# Shaping a minibinder for a nematode UPF0029 protein

The target is a UPF0029 domain-containing protein from Rhabditida, a group of nematodes; the sequence shown may be just one domain of it.

Target: MLENVGSPIIYTLVTMVKNFLEVKLVLERLLENPKIARATHNIYAYRIIQSKDGRITRLQNCFDDGETGASSKMLQLLEKMRADNVLVIVSRWYGGIHLGPDRFRHITNLTYDILSKLEA

Starting binder, 73 residues: MKKKEEEVANISEELVDVFESAFKIALKKYKKSGGEDGDFSFKLGGYTVFVLFRNNTLAILPMPADKLAKKLQ

Backbone model:
């Protein structure tokens, strides 16, 4: 009935994370899923801010997984929104078709929209 | 020390399980709608899960329900 033809081509997960250990474990566990592991690209970006004893530690990074430039745009979005303690993971399935600039914009806009659910 | 790592691992496992289940629920609703844009939310485990459909893209945000058992945090 519903085959891959009718399925979304891009899946975006946004989740709250408190520290890098959570980022690592979420990514490791998620990639145990064969469908996600077989995605053409699994890109991610995260921002973590921790405060301990009055010290603020900031950790942020991104990973393109062969989708050049996509994760850095995602990280830029997180910075502009001041979205702290979040991990964004984008999984994409395409057989050799590369995203054009408009698709990066769509992913970024969607991420902005769902992150806006966190704001009051 | 090992207990804290196990606790974080258990939380991360629960979160990914919630994501995988929410993904199936969201995909089913997406297909029933004929792929129309939209958004919805539902409760699953200790989370309120927000889902957005936009332009053949699915976004999912599991938010811990304990932060706002009746409201978002």

The target's site comprises a strand, Ile10 to Met16, and two helical surfaces, Leu21 to Leu30 and His106 to Leu118. The binder's third strand pairs with the target strand through backbone hydrogen bonds. Its first helix lies along the Leu21 surface, and its second and third strands cover the other.

All structures and effects on binding here are computed, not measured. Each design is compared with its parent, the best design so far. Substitutions always refer to the binder.

## Design 1

The Leu52→Met, Thr57→Lys variant is predicted to bind better and becomes the parent. On the second strand, flexible Met52 keeps leucine's contacts with target Leu110, Asp113 and Ile114 and also reaches Lys117. On the third, Lys57 retains target Ile10 and exchanges Leu110 for His106 and Ile107. Longer side chains may cover this helix more fully, though neither substitution is tested alone.

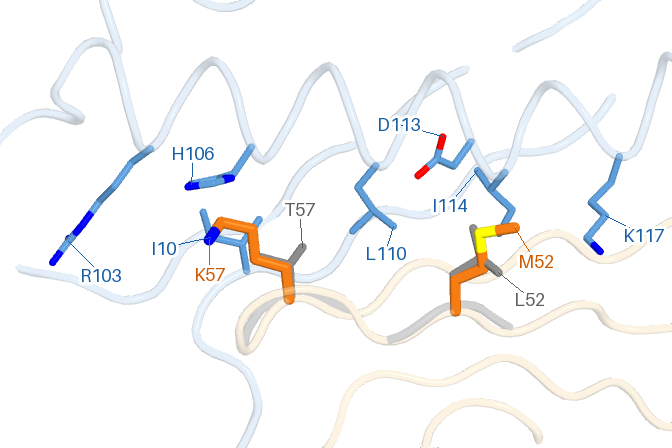
Leu52→Met and Thr57→Lys near target Ile10, His106, Leu110 and Lys117, with old side chains gray, new ones orange and target residues blue. Throughout, dashed lines are the polar contacts of just the one model drawn; only those that persist from model to model count as bonds in the text.

## Design 2

Leu15→Tyr with Gly34→Ala is predicted to be unfavorable for binding. In the first helix, position 15 leaves target Thr15 for Val26, while Ala34, in a loop, only grazes target Val5. The ring may fit less well than leucine, or the loop may need glycine's flexibility.

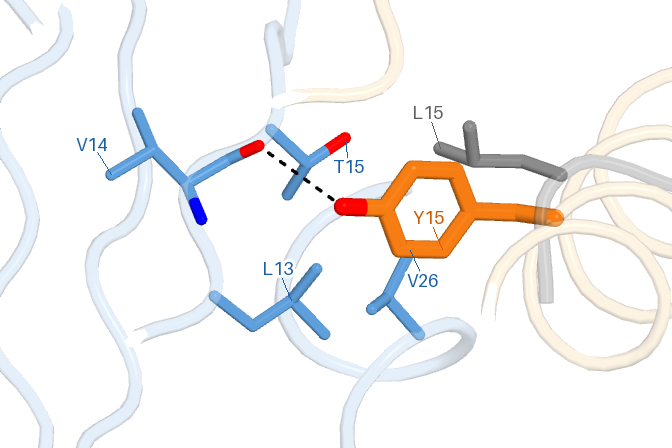
Leu15→Tyr beside target Leu13, Thr15 and Val26.

## Design 3

With Leu15→Phe, Gly34→Tyr, Gly35→Phe and Ile60→Leu in place, the binder is expected to hold the target more loosely. Like tyrosine, Phe15 trades target Thr15 for Val26. Tyr34 finds no stable partner, Phe35 meets target Val5 and Gly6, and Leu60 preserves the strand pairing. Positions 15 and 34 again change together, so their effects cannot be separated.

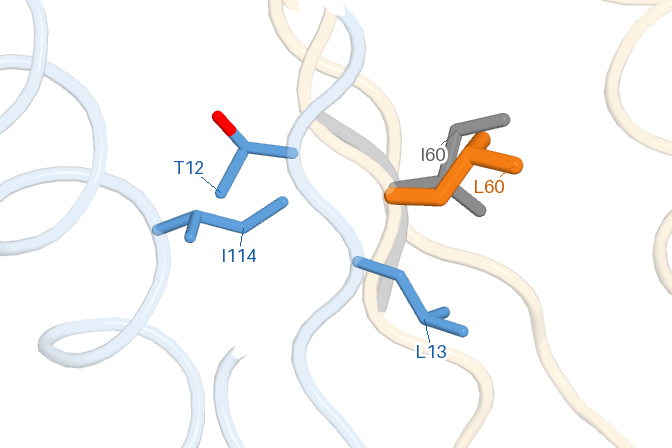
Ile60→Leu beside target Thr12, Leu13 and Ile114.

## Design 4

Glu20→Ser, Tyr30→Ser, Lys57→Val and Leu61→Trp make predicted binding much weaker. The serines shorten two first-helix side chains: position 20 loses its salt bridge to target Arg29 and hydrogen bond to Asn33, and position 30 leaves target Ser7 and Pro8. Val57 gives up target His106 for Leu110. Trp61 adds target Thr15 and Leu115 to leucine's contacts, but its bulk may strain the fit between strand and helix.

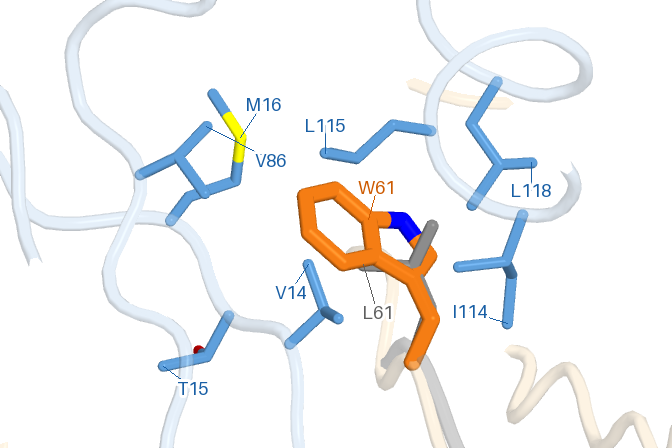
Leu61→Trp among target Val14, Thr15, Ile114, Leu115 and Leu118.

## Design 5

The Arg54→Val, Lys57→Tyr variant's affinity is estimated to be lower than the parent's. Val54, on the second strand, still touches target Leu110 but cannot form arginine's salt bridge with Asp113. Tyr57 keeps target Ile10 and His106 while losing Ile107. Removing two long, positively charged side chains may suit this surface poorly.

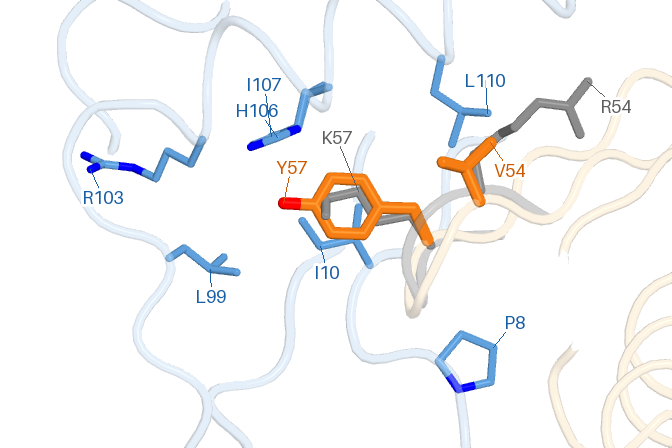
Arg54→Val and Lys57→Tyr near target Ile10, His106, Ile107 and Leu110.

## Design 6

Predicted affinity for the Lys31→Pro, Gly34→Ser, Ala59→Ile variant falls sharply. The binder cannot be placed reliably, so there are no new contacts to interpret. In the parent, Ala59 sits against target Leu110 and Ile114, where isoleucine might be crowded. Proline could also disrupt the first helix, and serine could restrict the following loop.

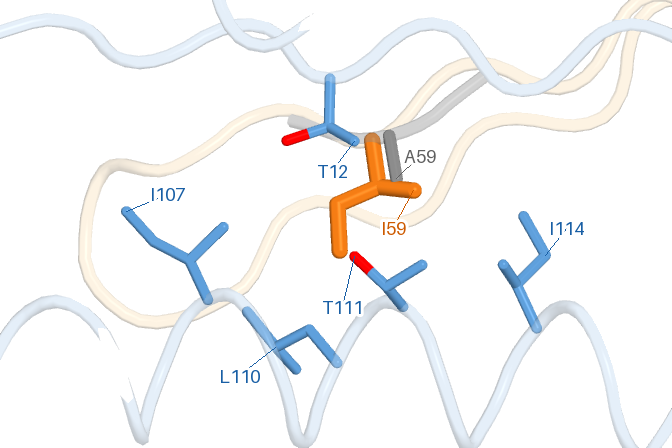
Ala59→Ile near target Thr12, Leu110 and Ile114.

## Design 7

The Val8→Ile, Leu27→Met variant brings no predicted gain or loss. Both sites lie in the first helix. Ile8 keeps target Leu21 and Glu22 but loses Leu25, and Met27 keeps target Pro8 while trading Tyr11 for Ser7. These conservative hydrophobic changes seem merely to rearrange the packing.

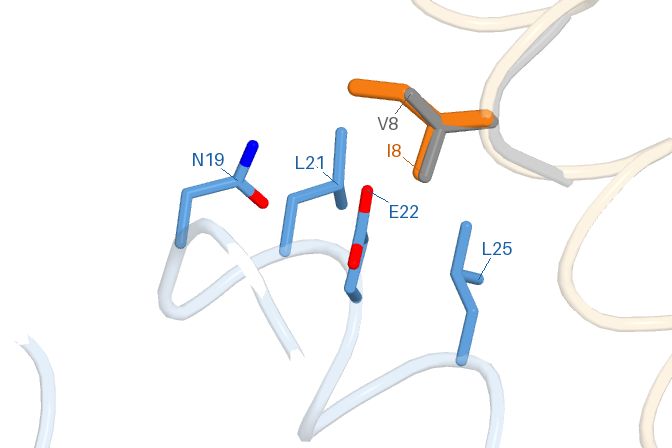
Val8→Ile beside target Leu21, Glu22 and Leu25.

## Design 8

Ser12→Val, Phe19→Met and Lys67→Asp are together predicted to favor binding, and this design becomes the parent. In the first helix, Val12 reaches target Val26 as well as Leu25, putting a nonpolar group where serine offered a hydroxyl. Met19 keeps target Leu13 but loses Leu30, and Asp67, in the second helix, leaves target Met16. Elsewhere, binder Leu72 gains a backbone hydrogen bond to target Lys18. Valine's hydrophobic match is a plausible but unisolated cause.

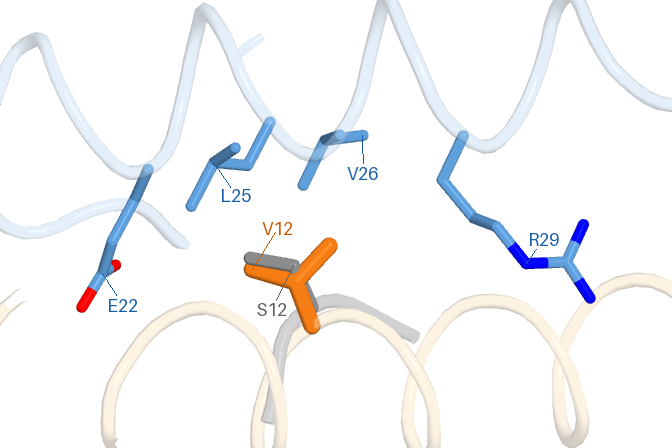
Ser12→Val facing target Glu22, Leu25, Val26 and Arg29.

## Design 9

With Glu5→Asp and Lys29→Glu in the first helix, the binder is expected to bind as before, and the parent stays. Asp5 rests against target Leu21, which glutamate only brushed. Position 29 has no lasting target contact with either charge, which may explain why the reversal is tolerated.

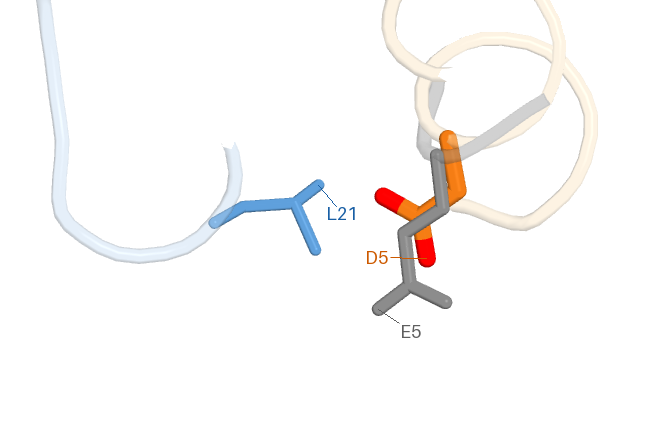
Glu5→Asp beside target Leu21.

## Design 10

Val8→Ile, Glu13→Asp, Glu20→His and Leu58→Ile leave predicted binding essentially unchanged. Ile8 again loses target Leu25, and Ile58 preserves the strand pairing. Asp13 maintains a salt bridge to target Arg29. His20 gives up its own but lies against target Leu30 and Asn33, which may compensate in a way serine could not.

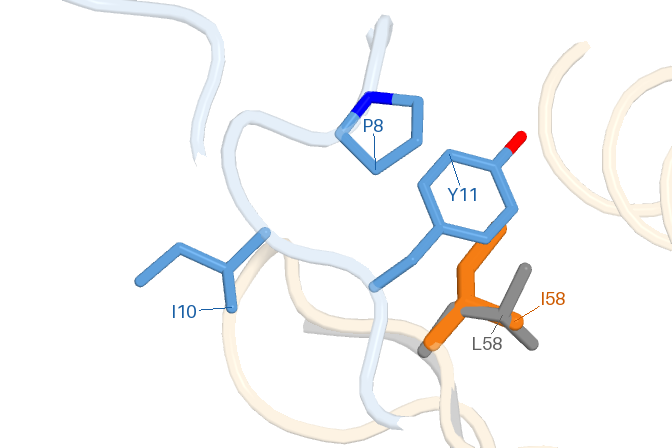
Leu58→Ile beside target Pro8, Ile10 and Tyr11.

## Design 11

The Val8→Ile, Lys31→Asp, Lys57→Arg variant's affinity is estimated to be close to the parent's. Ile8 retains target Leu21, and Asp31 sheds only marginal contacts. Arg57 holds target Ile10 and His106 without Ile107, suggesting that another long, basic side chain can serve here.

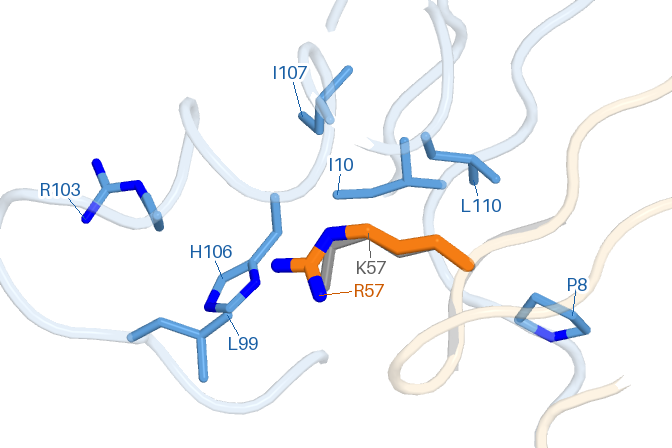
Lys57→Arg near target Ile10, His106 and Ile107.

## Design 12

Predicted affinity for the Asn56→Gly, Pro62→Gly, Lys71→Ile variant goes down. Gly56 keeps a backbone hydrogen bond to target Ile9, Gly62 adds one to target Val14, and position 71 remains out of steady contact. However, binder Met52, Arg54 and Lys57 each lose an interaction with the target helix. Glycines at both ends of the pairing segment may make it too flexible.

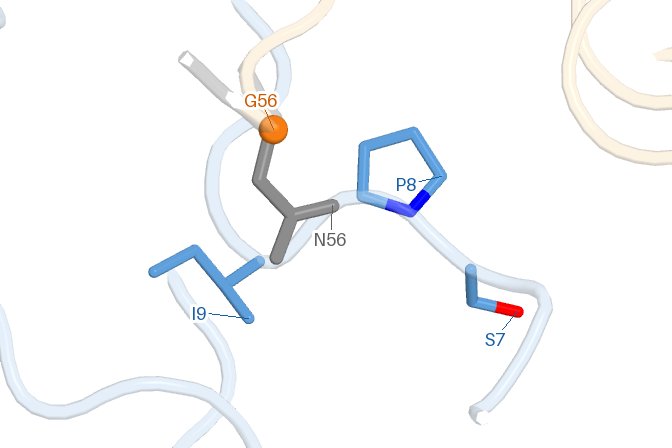
Asn56→Gly beside target Ser7, Pro8 and Ile9.

## Design 13

The Asn56→Asp, Leu61→Asn, Met63→Ile, Leu72→Tyr variant is predicted to bind far worse. Asp56 keeps the backbone bond to target Ile9, Ile63 still meets target Leu118, and Tyr72 hydrogen-bonds to the backbone of Leu118 instead of Lys18. Asn61 has leucine's neighbors, target Val14, Ile114 and Leu118, but brings a polar amide into their hydrophobic cluster. That mismatch could be costly even with the contacts intact.

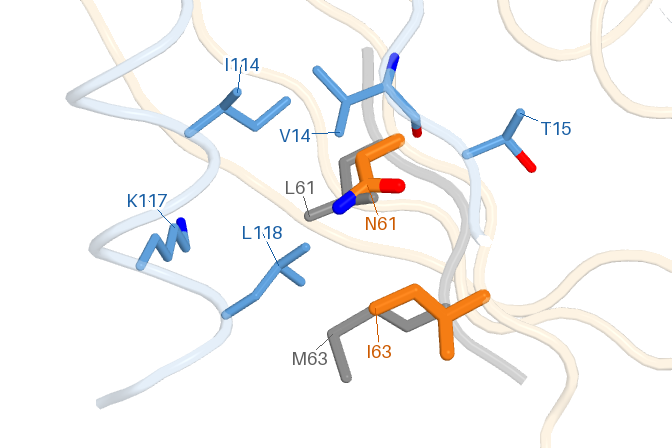
Leu61→Asn and Met63→Ile near target Val14, Ile114 and Leu118.

## Design 14

Glu5→Asp, Leu27→Glu and Pro62→Gly are together predicted to be neutral for binding. Asp5 again meets target Leu21, and Gly62 again bonds to target Val14. Glu27 leaves target Pro8 but forms hydrogen bonds with Ser7 and Tyr11 and a salt bridge with Lys35. These new bonds bring no net benefit, perhaps because polar groups must shed water to make them.

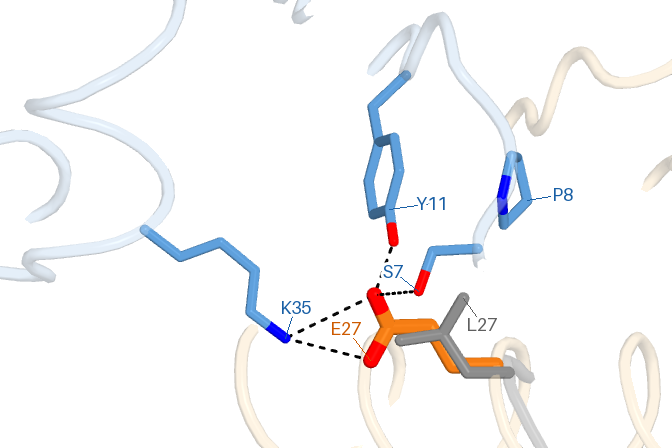
Leu27→Glu among target Ser7, Pro8, Tyr11 and Lys35.

## Design 15

With Val8→Ile, Phe23→Met, Asp37→Pro and Leu58→Ile in place, the binder is predicted to bind more tightly, and this design becomes the parent. Where Phe23 of the first helix touched only target Tyr11, methionine also reaches Leu13 and Ile36 and makes a backbone hydrogen bond with Tyr11. Ile8 keeps target Leu21, and Ile58 shifts from target Pro8 to Ile9. Both isoleucines appeared in neutral designs, making Met23 the likelier contributor, although Pro37 might stiffen its loop without touching the target.

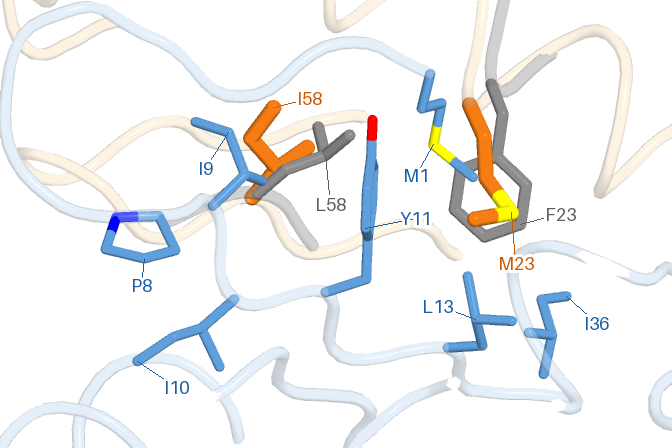
Phe23→Met and Leu58→Ile near target Ile9, Tyr11, Leu13 and Ile36.

## Design 16

Leu15→Arg, Met23→Leu, Lys57→Arg and Pro62→Gly make predicted binding weaker. Arg15 gains a salt bridge to target Glu22 and a hydrogen bond to the Met16 backbone, and Gly62 bonds to target Val14. But Leu23 retains only target Tyr11, and Arg57 only target Ile10. The lost packing may outweigh the added polar bonds.

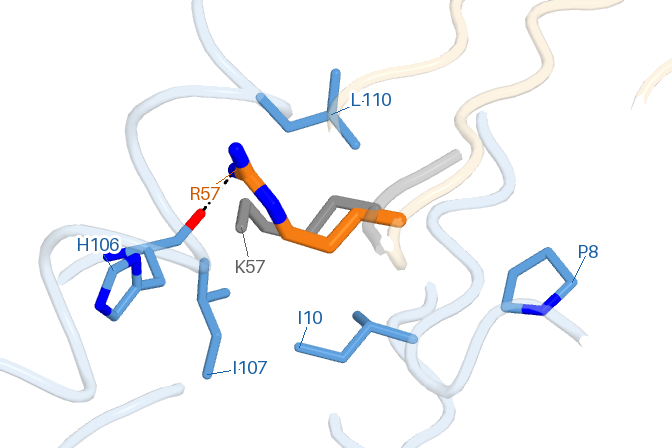
Lys57→Arg near target Ile10, His106, Ile107 and Leu110.

## The resulting binder

Design 15 is the best overall, combining the substitutions of Designs 1, 8 and 15. Its interface is modelled with confidence, and it is predicted to bind far better than the starting binder.

Final sequence: MKKKEEEIANIVEELVDVMESAMKIALKKYKKSGGEPGDFSFKLGGYTVFVMFRNNKIAILPMPADDLAKKLQ

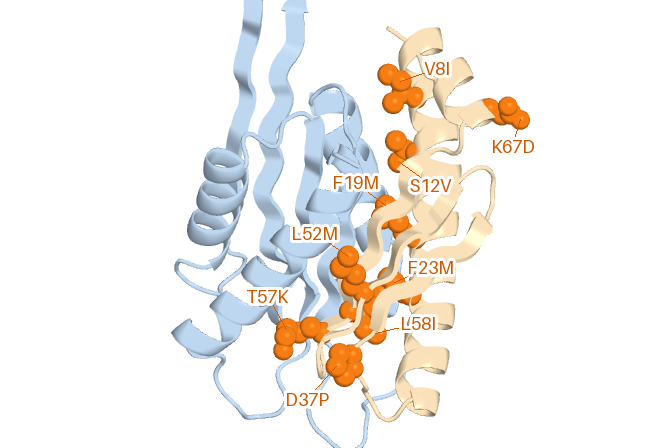
The final complex, with the target pale blue, the binder pale orange and side chains that differ from the start as orange spheres.

## What the predictions favor

Because substitutions come in groups, preferences at single positions remain inferences. The foundation is backbone pairing of binder residues 56, 58 and 60 with target Ile10, Thr12 and Val14.

Along the binder's first helix, the predictions favor moderately sized hydrophobic side chains: Val12 against target Leu25 and Val26, Leu15 against Thr15, Val16 against Val26 and Leu30, Met19 against Leu13, and Met23 reaching Tyr11, Leu13 and Ile36. Acidic residues at binder positions 13, 17 and 20 complement target Arg29, though histidine appears tolerable at 20.

Opposite the target's His106 to Leu118 helix, they favor methionine at binder position 52, long basic side chains at 54 and 57, small alanine at 59 and leucine at 61.

Substitutions to avoid, each seen only in designs with weaker predicted binding, include aromatics or arginine at binder position 15, tryptophan or asparagine at 61, proline at 31, and replacements of Gly34 or Asn56. Overall, the predictions favor well-fitted nonpolar packing around the paired strands over extra bulk or extra polar bonds.